# A nanobody interface with bacterial flagellar protein FlbD

This site on FlbD poses a mixed chemical problem. An exposed strand edge offers backbone hydrogen bonds, while the helix beside it presents a nonpolar face bordered by charged residues. A binder has to cover the nonpolar surface without stranding polar groups away from water.

Target sequence: MIRLSRFDGSTFYLNAEHIQAVESTPDTHILLTNGQRYVVRESAEEVAAAVIRYQREVRQPWHSGLTAYRGGLDRQS

Starting nanobody (VHH): DVQLVESGGGLVQPGGSLRLSCAASGDISSIDMLGWYRQAPGKQRELVATIVLDRFTIYADSVKGRFTISRDNAKNTVYLQMNSLRPEDTAVYYCNALRILPSGDELNYWGQGTLVTVSS

Co-folded model of the target and the binder:
């Protein structure tokens, strides 16, 4: 799940695995595979970064436990 | 490192089409986004289209419905099919690869750019 913000300032959680497309308009629109559409405050690039972070944690459950222990344990560069 | 090699730019009439190619090589297993930005004279570089984690796409509203991004995973090549070209599409198009480190730091890789000119 990734946390996103509505324009009223409220937050909600979205299943990143259901994202079909993101549109970069004055506002960011997220289209889900079921046809639902959300408008969020985050930029399209911020949404992408959130999905990338989520995917990294799900793909590596061992590292997901260590992600809360942030000390550069698994740096990529 | 990551190397990006672009091709396909040129001069085209309004309403015409072009297909850009970008081949990615090097340490590409760590790339999170691969796609296209453009920069018109006197303007800031802007996102055109990109593929995220080989799972979904982002398009700028200005190109939605006219441009299509696709990827050949066997060749690690991303394509931008540009249809119904307009003079405002004139820009240098840059291939971009993004790696997001666990720290949250972003590493961007850029090609040299390929010029697309739409003029009658």
């Amino acid at each position: 799940m990734i946390r996103l913000s509505r324009f009223d300032g409220s937050t909600f959680y979205l299943n990143a695995e259901h994202i079909q497309a993101v549109e970069s308009t004055p506002d960011t629109h997220i289209l889900l595979t079921n046809g639902q559409r959300y408008v969020v405050r985050e930029s399209a690039e911020e949404v992408a970064a959130a999905v990338i972070r989520y995917q990294r944690e799900v793909r590596q459950p061992w590292h997901s436990g260590l992600t809360a222990y942030r000390g550069g344990l698994d740096r990529q560069s | 490192d990551v190397q990006l090699v672009e091709s396909g730019g040129g001069l085209v009439q309004p309403g015409g089409s072009l297909r850009l190619s970008c081949a990615a090589s090097g340490d590409i297993s760590s790339i999170d986004m691969l796609g296209w930005y453009r920069q018109a004279p006197g303007k800031q570089r802007e996102l055109v289209a990109t593929i995220v984690l080989d799972r979904f796409t982002i398009y700028a509203d200005s190109v939605k419905g006219r441009f299509t991004i696709s990827r050949d995973n066997a060749k690690n090549t991303v394509y931008l099919q540009m249809n119904s070209l307009r003079p405002e599409d004139t820009a240098v198009y840059y291939c971009n690869a993004l790696r997001i480190l666990p720290s949250g730091d972003e590493l961007n890789y850029w090609g040299q750019g390929t010029l697309v000119t739409v003029s009658s």

All structures here are computed, and all effects on binding are predicted from them rather than measured. Numbering runs sequentially along each chain and follows no antibody scheme.

At the start, the binder's CDR2 pairs with the backbone of target Val22 and Ser24, and all three CDRs touch target Ile52 on the helix. Each candidate is made from the current lead and compared with it.

## The strand edge and the helix face

I58Y+L107E brings a predicted loss in complex formation. Binder Ile58 rests against target Val22 and Ala44, while binder Leu107 has no lasting contact. The candidate cannot be placed reliably and is dropped. Tyrosine may fit poorly at position 58, though its effect is not isolated.

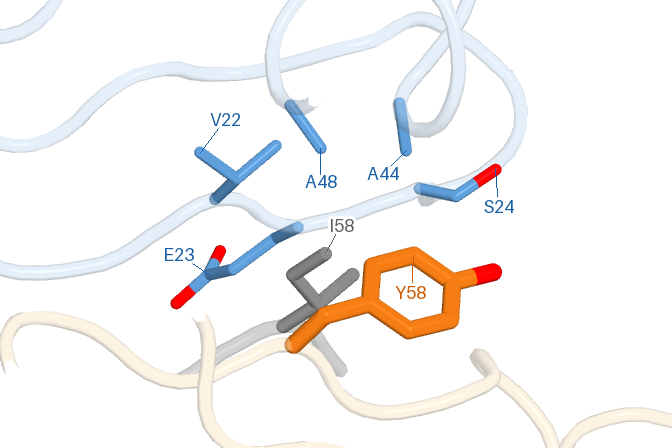
I58Y near target Val22, Ser24 and Ala44, with the old side chain gray, the new one orange and target residues blue. Here and below, any dashes link polar atoms that lie close in one sampled model; the text follows the consensus of the predictions, so the two can differ.

Following S29A+Y59W, the binder is predicted to bind more strongly. Binder position 29 has no steady contact before or after. Binder Trp59 keeps the backbone pairing with target Val22 and Ser24 and adds a backbone hydrogen bond to Ser24, perhaps because the strand sits better. Both substitutions enter the current lead.

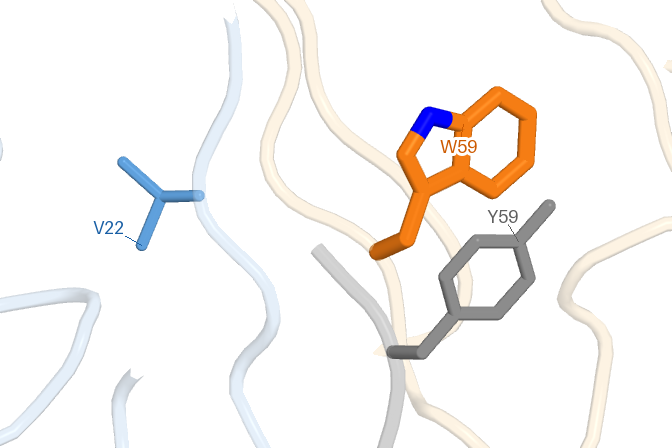
Y59W beside target Val22.

I100M+L107Y leaves the modelled hold on the target about as it was. The pose shifts, and binder Met100 keeps isoleucine's contacts with target Ala49, Ile52 and Arg56 while also reaching Arg53. Binder Tyr107 finds no steady partner. Either nonpolar side chain seems acceptable at position 100, and the current lead stays.

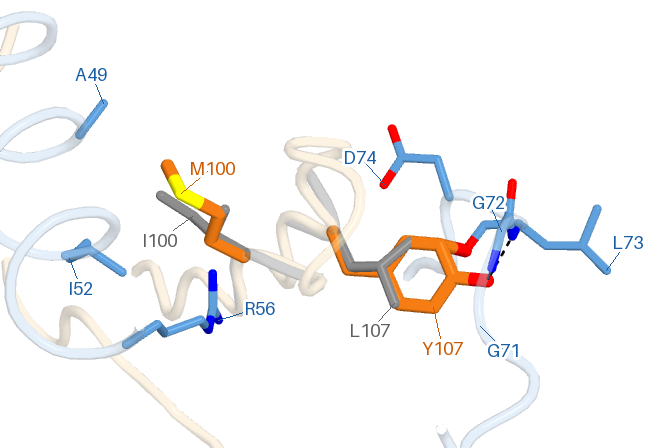
I100M+L107Y with target Ala49, Ile52 and Arg56, the old binder laid onto the new pose.

The predicted effect of D32E+L101N is weaker binding. Binder Glu32 still touches target Ile52 but lacks aspartate's salt bridge to Arg56, which binder position 101 only grazes in either form. Binder Ile100 loses target Ala49 and trades its hydrogen bond to Arg56 for packing. Keeping a charge evidently need not keep its pairing, and neither substitution is retained.

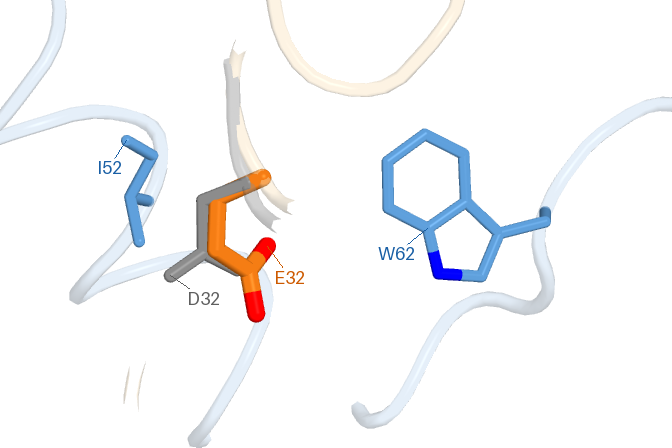
D32E with target Ile52 and Trp62, the old binder laid onto the new pose.

I28F+M33G is expected to leave binding roughly unchanged. Binder position 28 stays out of steady contact, and glycine removes the packing of binder Met33 on target Ala48 and Ile52. New contacts may compensate: binder Ile58 reaches target Glu45 and Ala48, and the backbone of binder Gly104 bonds to target Arg53. The current lead stands.

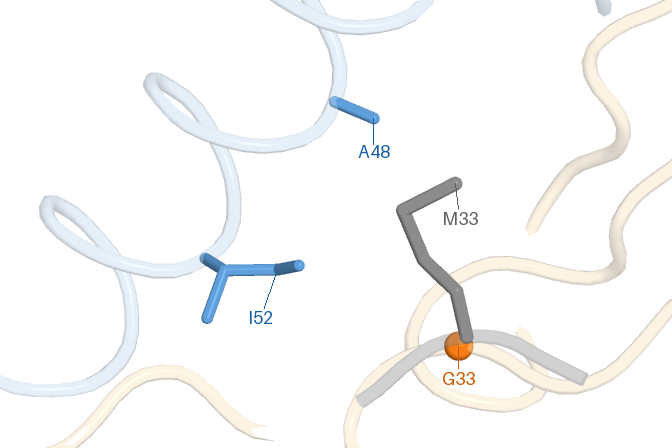
M33G beside target Ala48 and Ile52.

## The CDR2 turn and CDR3

Under F56Y+L101T, predicted binding is better. Binder Tyr56 keeps the ring's packing on target Ile19, Val22 and Val51 but loses Gln20, and binder Thr101, like leucine, only brushes target Arg56. These contacts do not explain the gain. Both substitutions are carried forward.

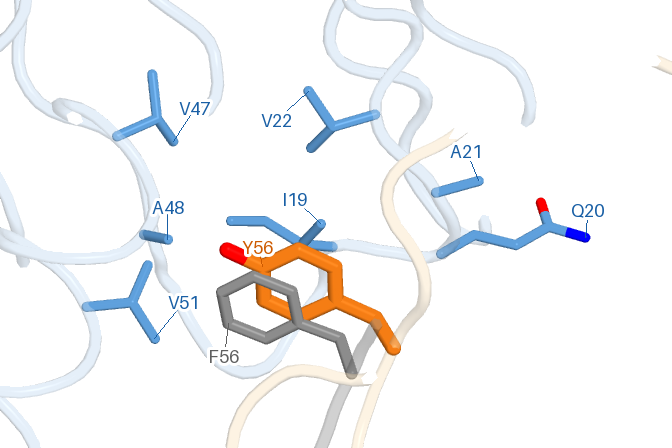
F56Y among target Ile19, Gln20, Val22 and Val51.

For R55G+T101Y, the computed consequence is a large loss in binding. In the current lead, binder Arg55 hydrogen-bonds to target Gln55, and binder Thr101 lies at the rim. The candidate has no dependable pose and is discarded. Glycine removes the bonding side chain and may loosen the turn, although the bulky tyrosine could also contribute.

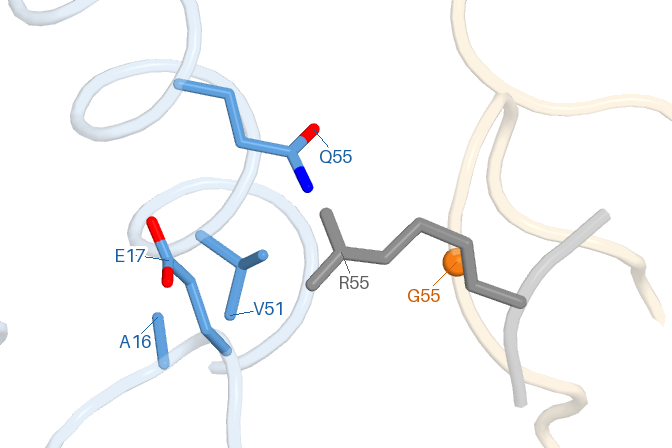
R55G near target Ala16, Glu17 and Gln55.

Following L53Y+P102W, the binder is predicted to bind far more weakly. Binder Leu53 nestles against target Val51, Ile52 and Gln55, whereas binder Pro102 has no steady contact. No trustworthy pose emerges, so crowding by tyrosine and reshaping of CDR3 remain only possibilities. The pair is rejected.

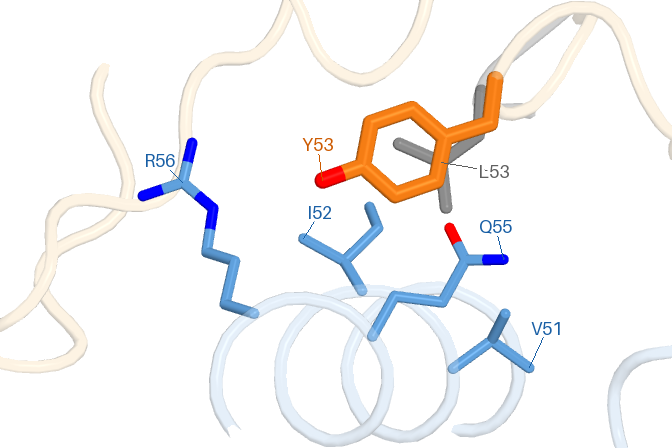
L53Y with target Val51, Ile52, Gln55 and Arg56.

R55S+T57S leaves the modelled hold much looser. Binder Ser57 preserves the backbone pairing with target Val22, but binder Ser55 gives up the bond to target Gln55 and merely skims Ile19. The pose shifts, and backbone bonds to target Ser24 and Thr25 disappear as one to Arg56 forms. The current lead keeps Arg55, which may help position CDR2, since both candidates lacking it fare poorly.

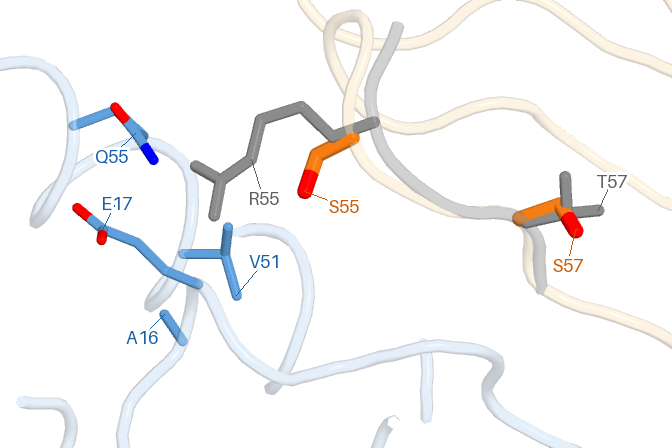
R55S+T57S with target Ala16, Glu17, Val51 and Gln55.

The expected effect of L98F+G104D is stronger binding. Binder Phe98 reaches target Ile52, where leucine had no steady contact. Binder Asp104 replaces glycine's backbone bond to target Arg53 with salt bridges to both Arg53 and Arg56. Elsewhere, binder Leu47 meets target Glu45, and target Arg56 gains a backbone bond from binder Thr101 while losing its bridge to binder Asp32. Added nonpolar cover and charge pairing plausibly both help, and the pair joins the current lead.

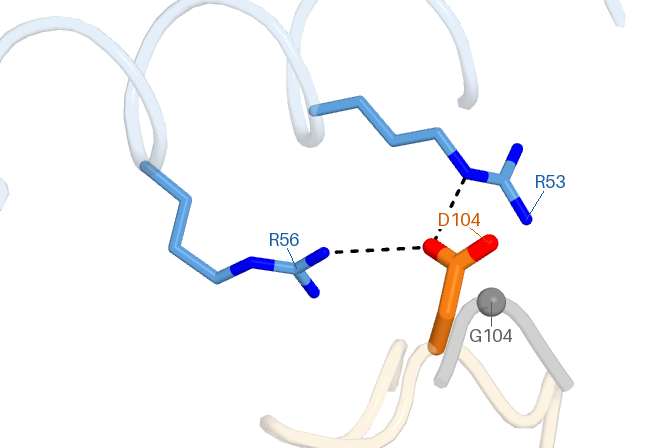
G104D beside target Arg53 and Arg56.

## CDR2 between strand and helix

Under Y56F+W59Y, predicted binding is worse. Both positions return to their starting residues. Binder Phe56 touches the same target residues as tyrosine, but binder Tyr59 lacks the extra bond to target Ser24, and binder Leu47 leaves target Glu45. This supports keeping Tyr56 and Trp59 in the binder without showing which matters more.

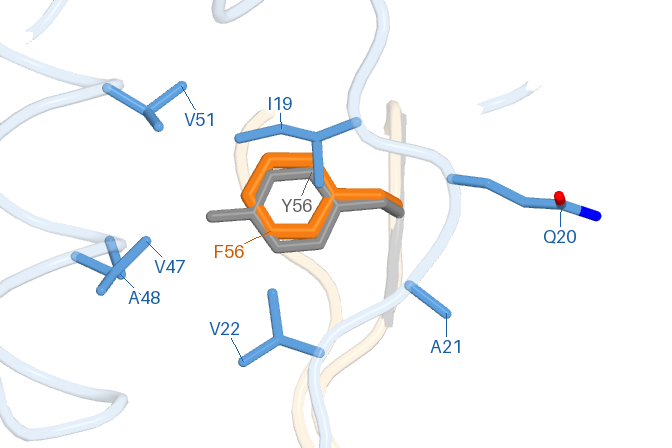
Y56F among target Ile19, Val22 and Val51.

V52E+W59Y carries a large predicted loss in complex formation. Binder Val52 sits on target Ala48, and binder Trp59 pairs with the target strand. The candidate yields no credible pose and is set aside. Burying a carboxylate against the nonpolar helix face is a plausible cost, on top of any from losing tryptophan.

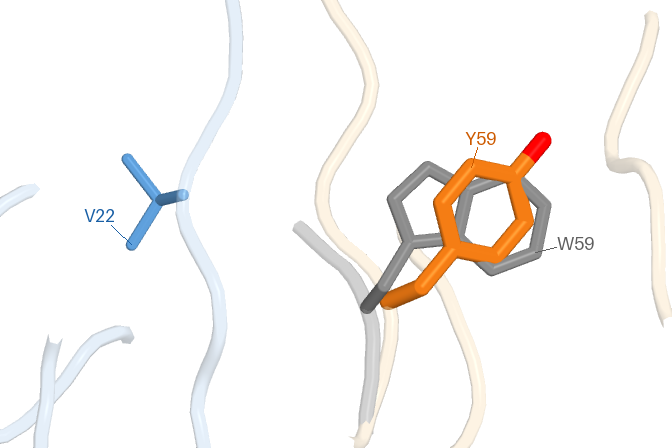
W59Y beside target Val22, the variant laid onto the earlier design's pose.

Following T57L+I58F, the binder is expected to bind more weakly. Binder Leu57 keeps the backbone bond to target Val22, and binder Phe58 extends the packing on target Val22 and Ala44 to Val47 and Ala48. The pose shifts, adding contacts with target Ala16, Glu17 and Ile52, but binder Met33 and Val52 lose target Ala48, and binder Leu47 loses target Glu45. The larger ring may gain its contacts at its neighbours' expense. The current lead is unchanged.

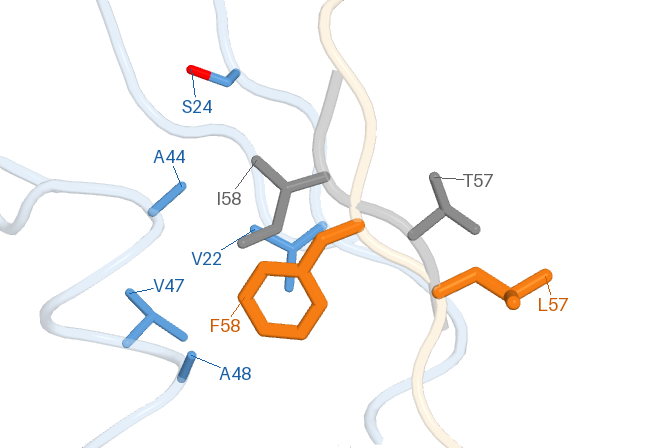
T57L+I58F with target Val22, Ala44, Val47 and Ala48.

Y56S+I58L loosens the modelled hold. Binder Ser56 exchanges ring packing on target Ile19, Val22 and Val51 for a hydrogen bond to the Ile19 backbone. Binder Leu58 adds contact with target Ala48 as binder Val52 loses it, and backbone bonds along the strand rearrange. The new bonds may not repay the lost nonpolar cover, and the candidate is dropped.

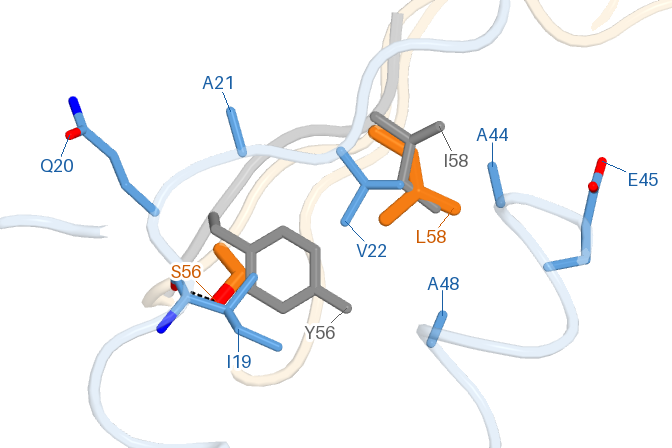
Y56S+I58L with target Ile19, Val22, Ala44 and Ala48.

## CDR2 and binder position 106

The predicted effect of Y56M+E106L is much weaker binding. Binder Met56 covers the same target residues as tyrosine, plus Ala48. Binder Leu106, however, cannot form glutamate's salt bridge to target Arg53 and scarcely reaches it, and binder Arg55 loses its bond to target Gln55. The missing polar contacts are a reasonable explanation, though the ring may matter too. Neither substitution is kept.

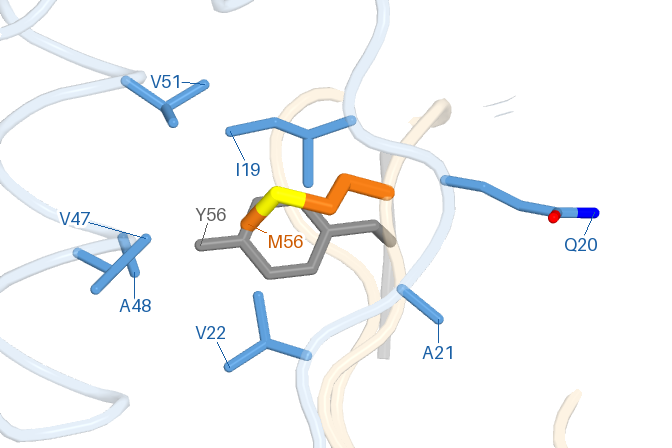
Y56M among target Ile19, Val22, Ala48 and Val51.

L53V+E106P is expected to weaken binding greatly. The shorter binder Val53 only grazes target Ile52, where leucine packed on Val51, Ile52 and Gln55. Binder Pro106 forfeits the bridge to target Arg53, and binder Asp104 loses its bridge to target Arg56. Lost packing and disturbed charge pairing probably combine, and the current lead stays.

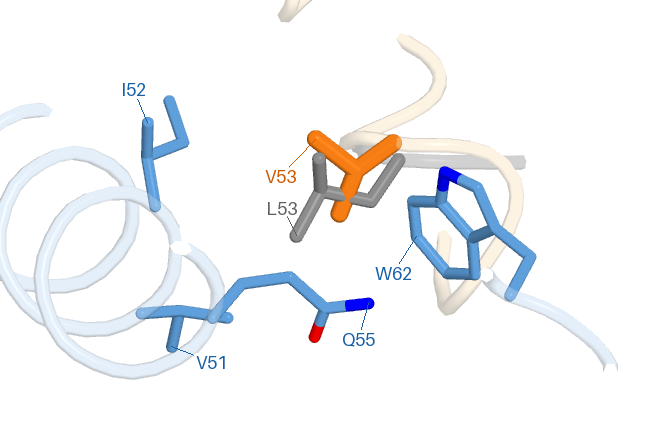
L53V near target Val51, Ile52 and Gln55.

Under W59N+E106W, computed binding is worse. Binder Asn59 keeps the strand pairing but not the extra bond to target Ser24. Binder Trp106 rests on target Ala49 instead of pairing with Arg53. Binder Asp104 also loses target Arg56, and binder Tyr37 and Leu47 lose target Glu45. The new packing seems a poor exchange for these contacts, and the candidate is not adopted.

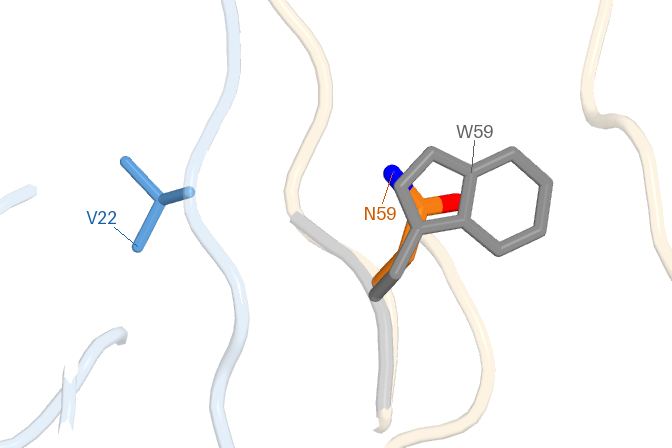
W59N beside target Val22.

## The whole interface

The best design carries S29A+F56Y+Y59W+L98F+L101T+G104D. It is predicted to bind far better than the starting nanobody, with moderate confidence in the modelled interface.

Final sequence: DVQLVESGGGLVQPGGSLRLSCAASGDIASIDMLGWYRQAPGKQRELVATIVLDRYTIWADSVKGRFTISRDNAKNTVYLQMNSLRPEDTAVYYCNAFRITPSDDELNYWGQGTLVTVSS

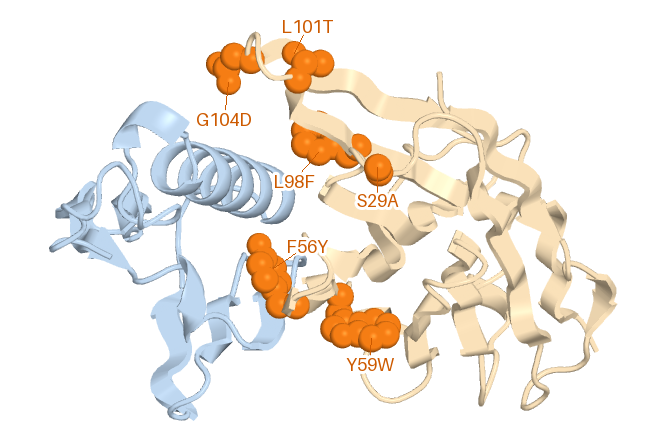
The final complex, with the target pale blue, the binder pale orange and side chains that differ from the start as orange spheres.

The predictions favor a binder that pairs its backbone at positions 57 and 59 with target Val22 and Ser24, preferably with tryptophan at 59. Between strand and helix, they favor an aromatic ring at binder position 56, tyrosine in the best design, and isoleucine at 58. The helix face around target Ala48, Val51 and Ile52 suits nonpolar binder residues such as Val52, Leu53, Phe98 and Ile100. At the rim, the favored pairings are binder Arg55 with target Gln55, and the acidic binder Asp104 and Glu106 with the basic patch of target Arg53 and Arg56.

Because substitutions come in pairs, these preferences are inferences. In the binder, the predictions argue against a carboxylate at 52, a shorter or bulkier residue at 53, very small residues at 55 or 56, aromatic rings at 58 and removal of the acid at 106. They favor adding packing and complementary charge while leaving the CDR2 contacts in place.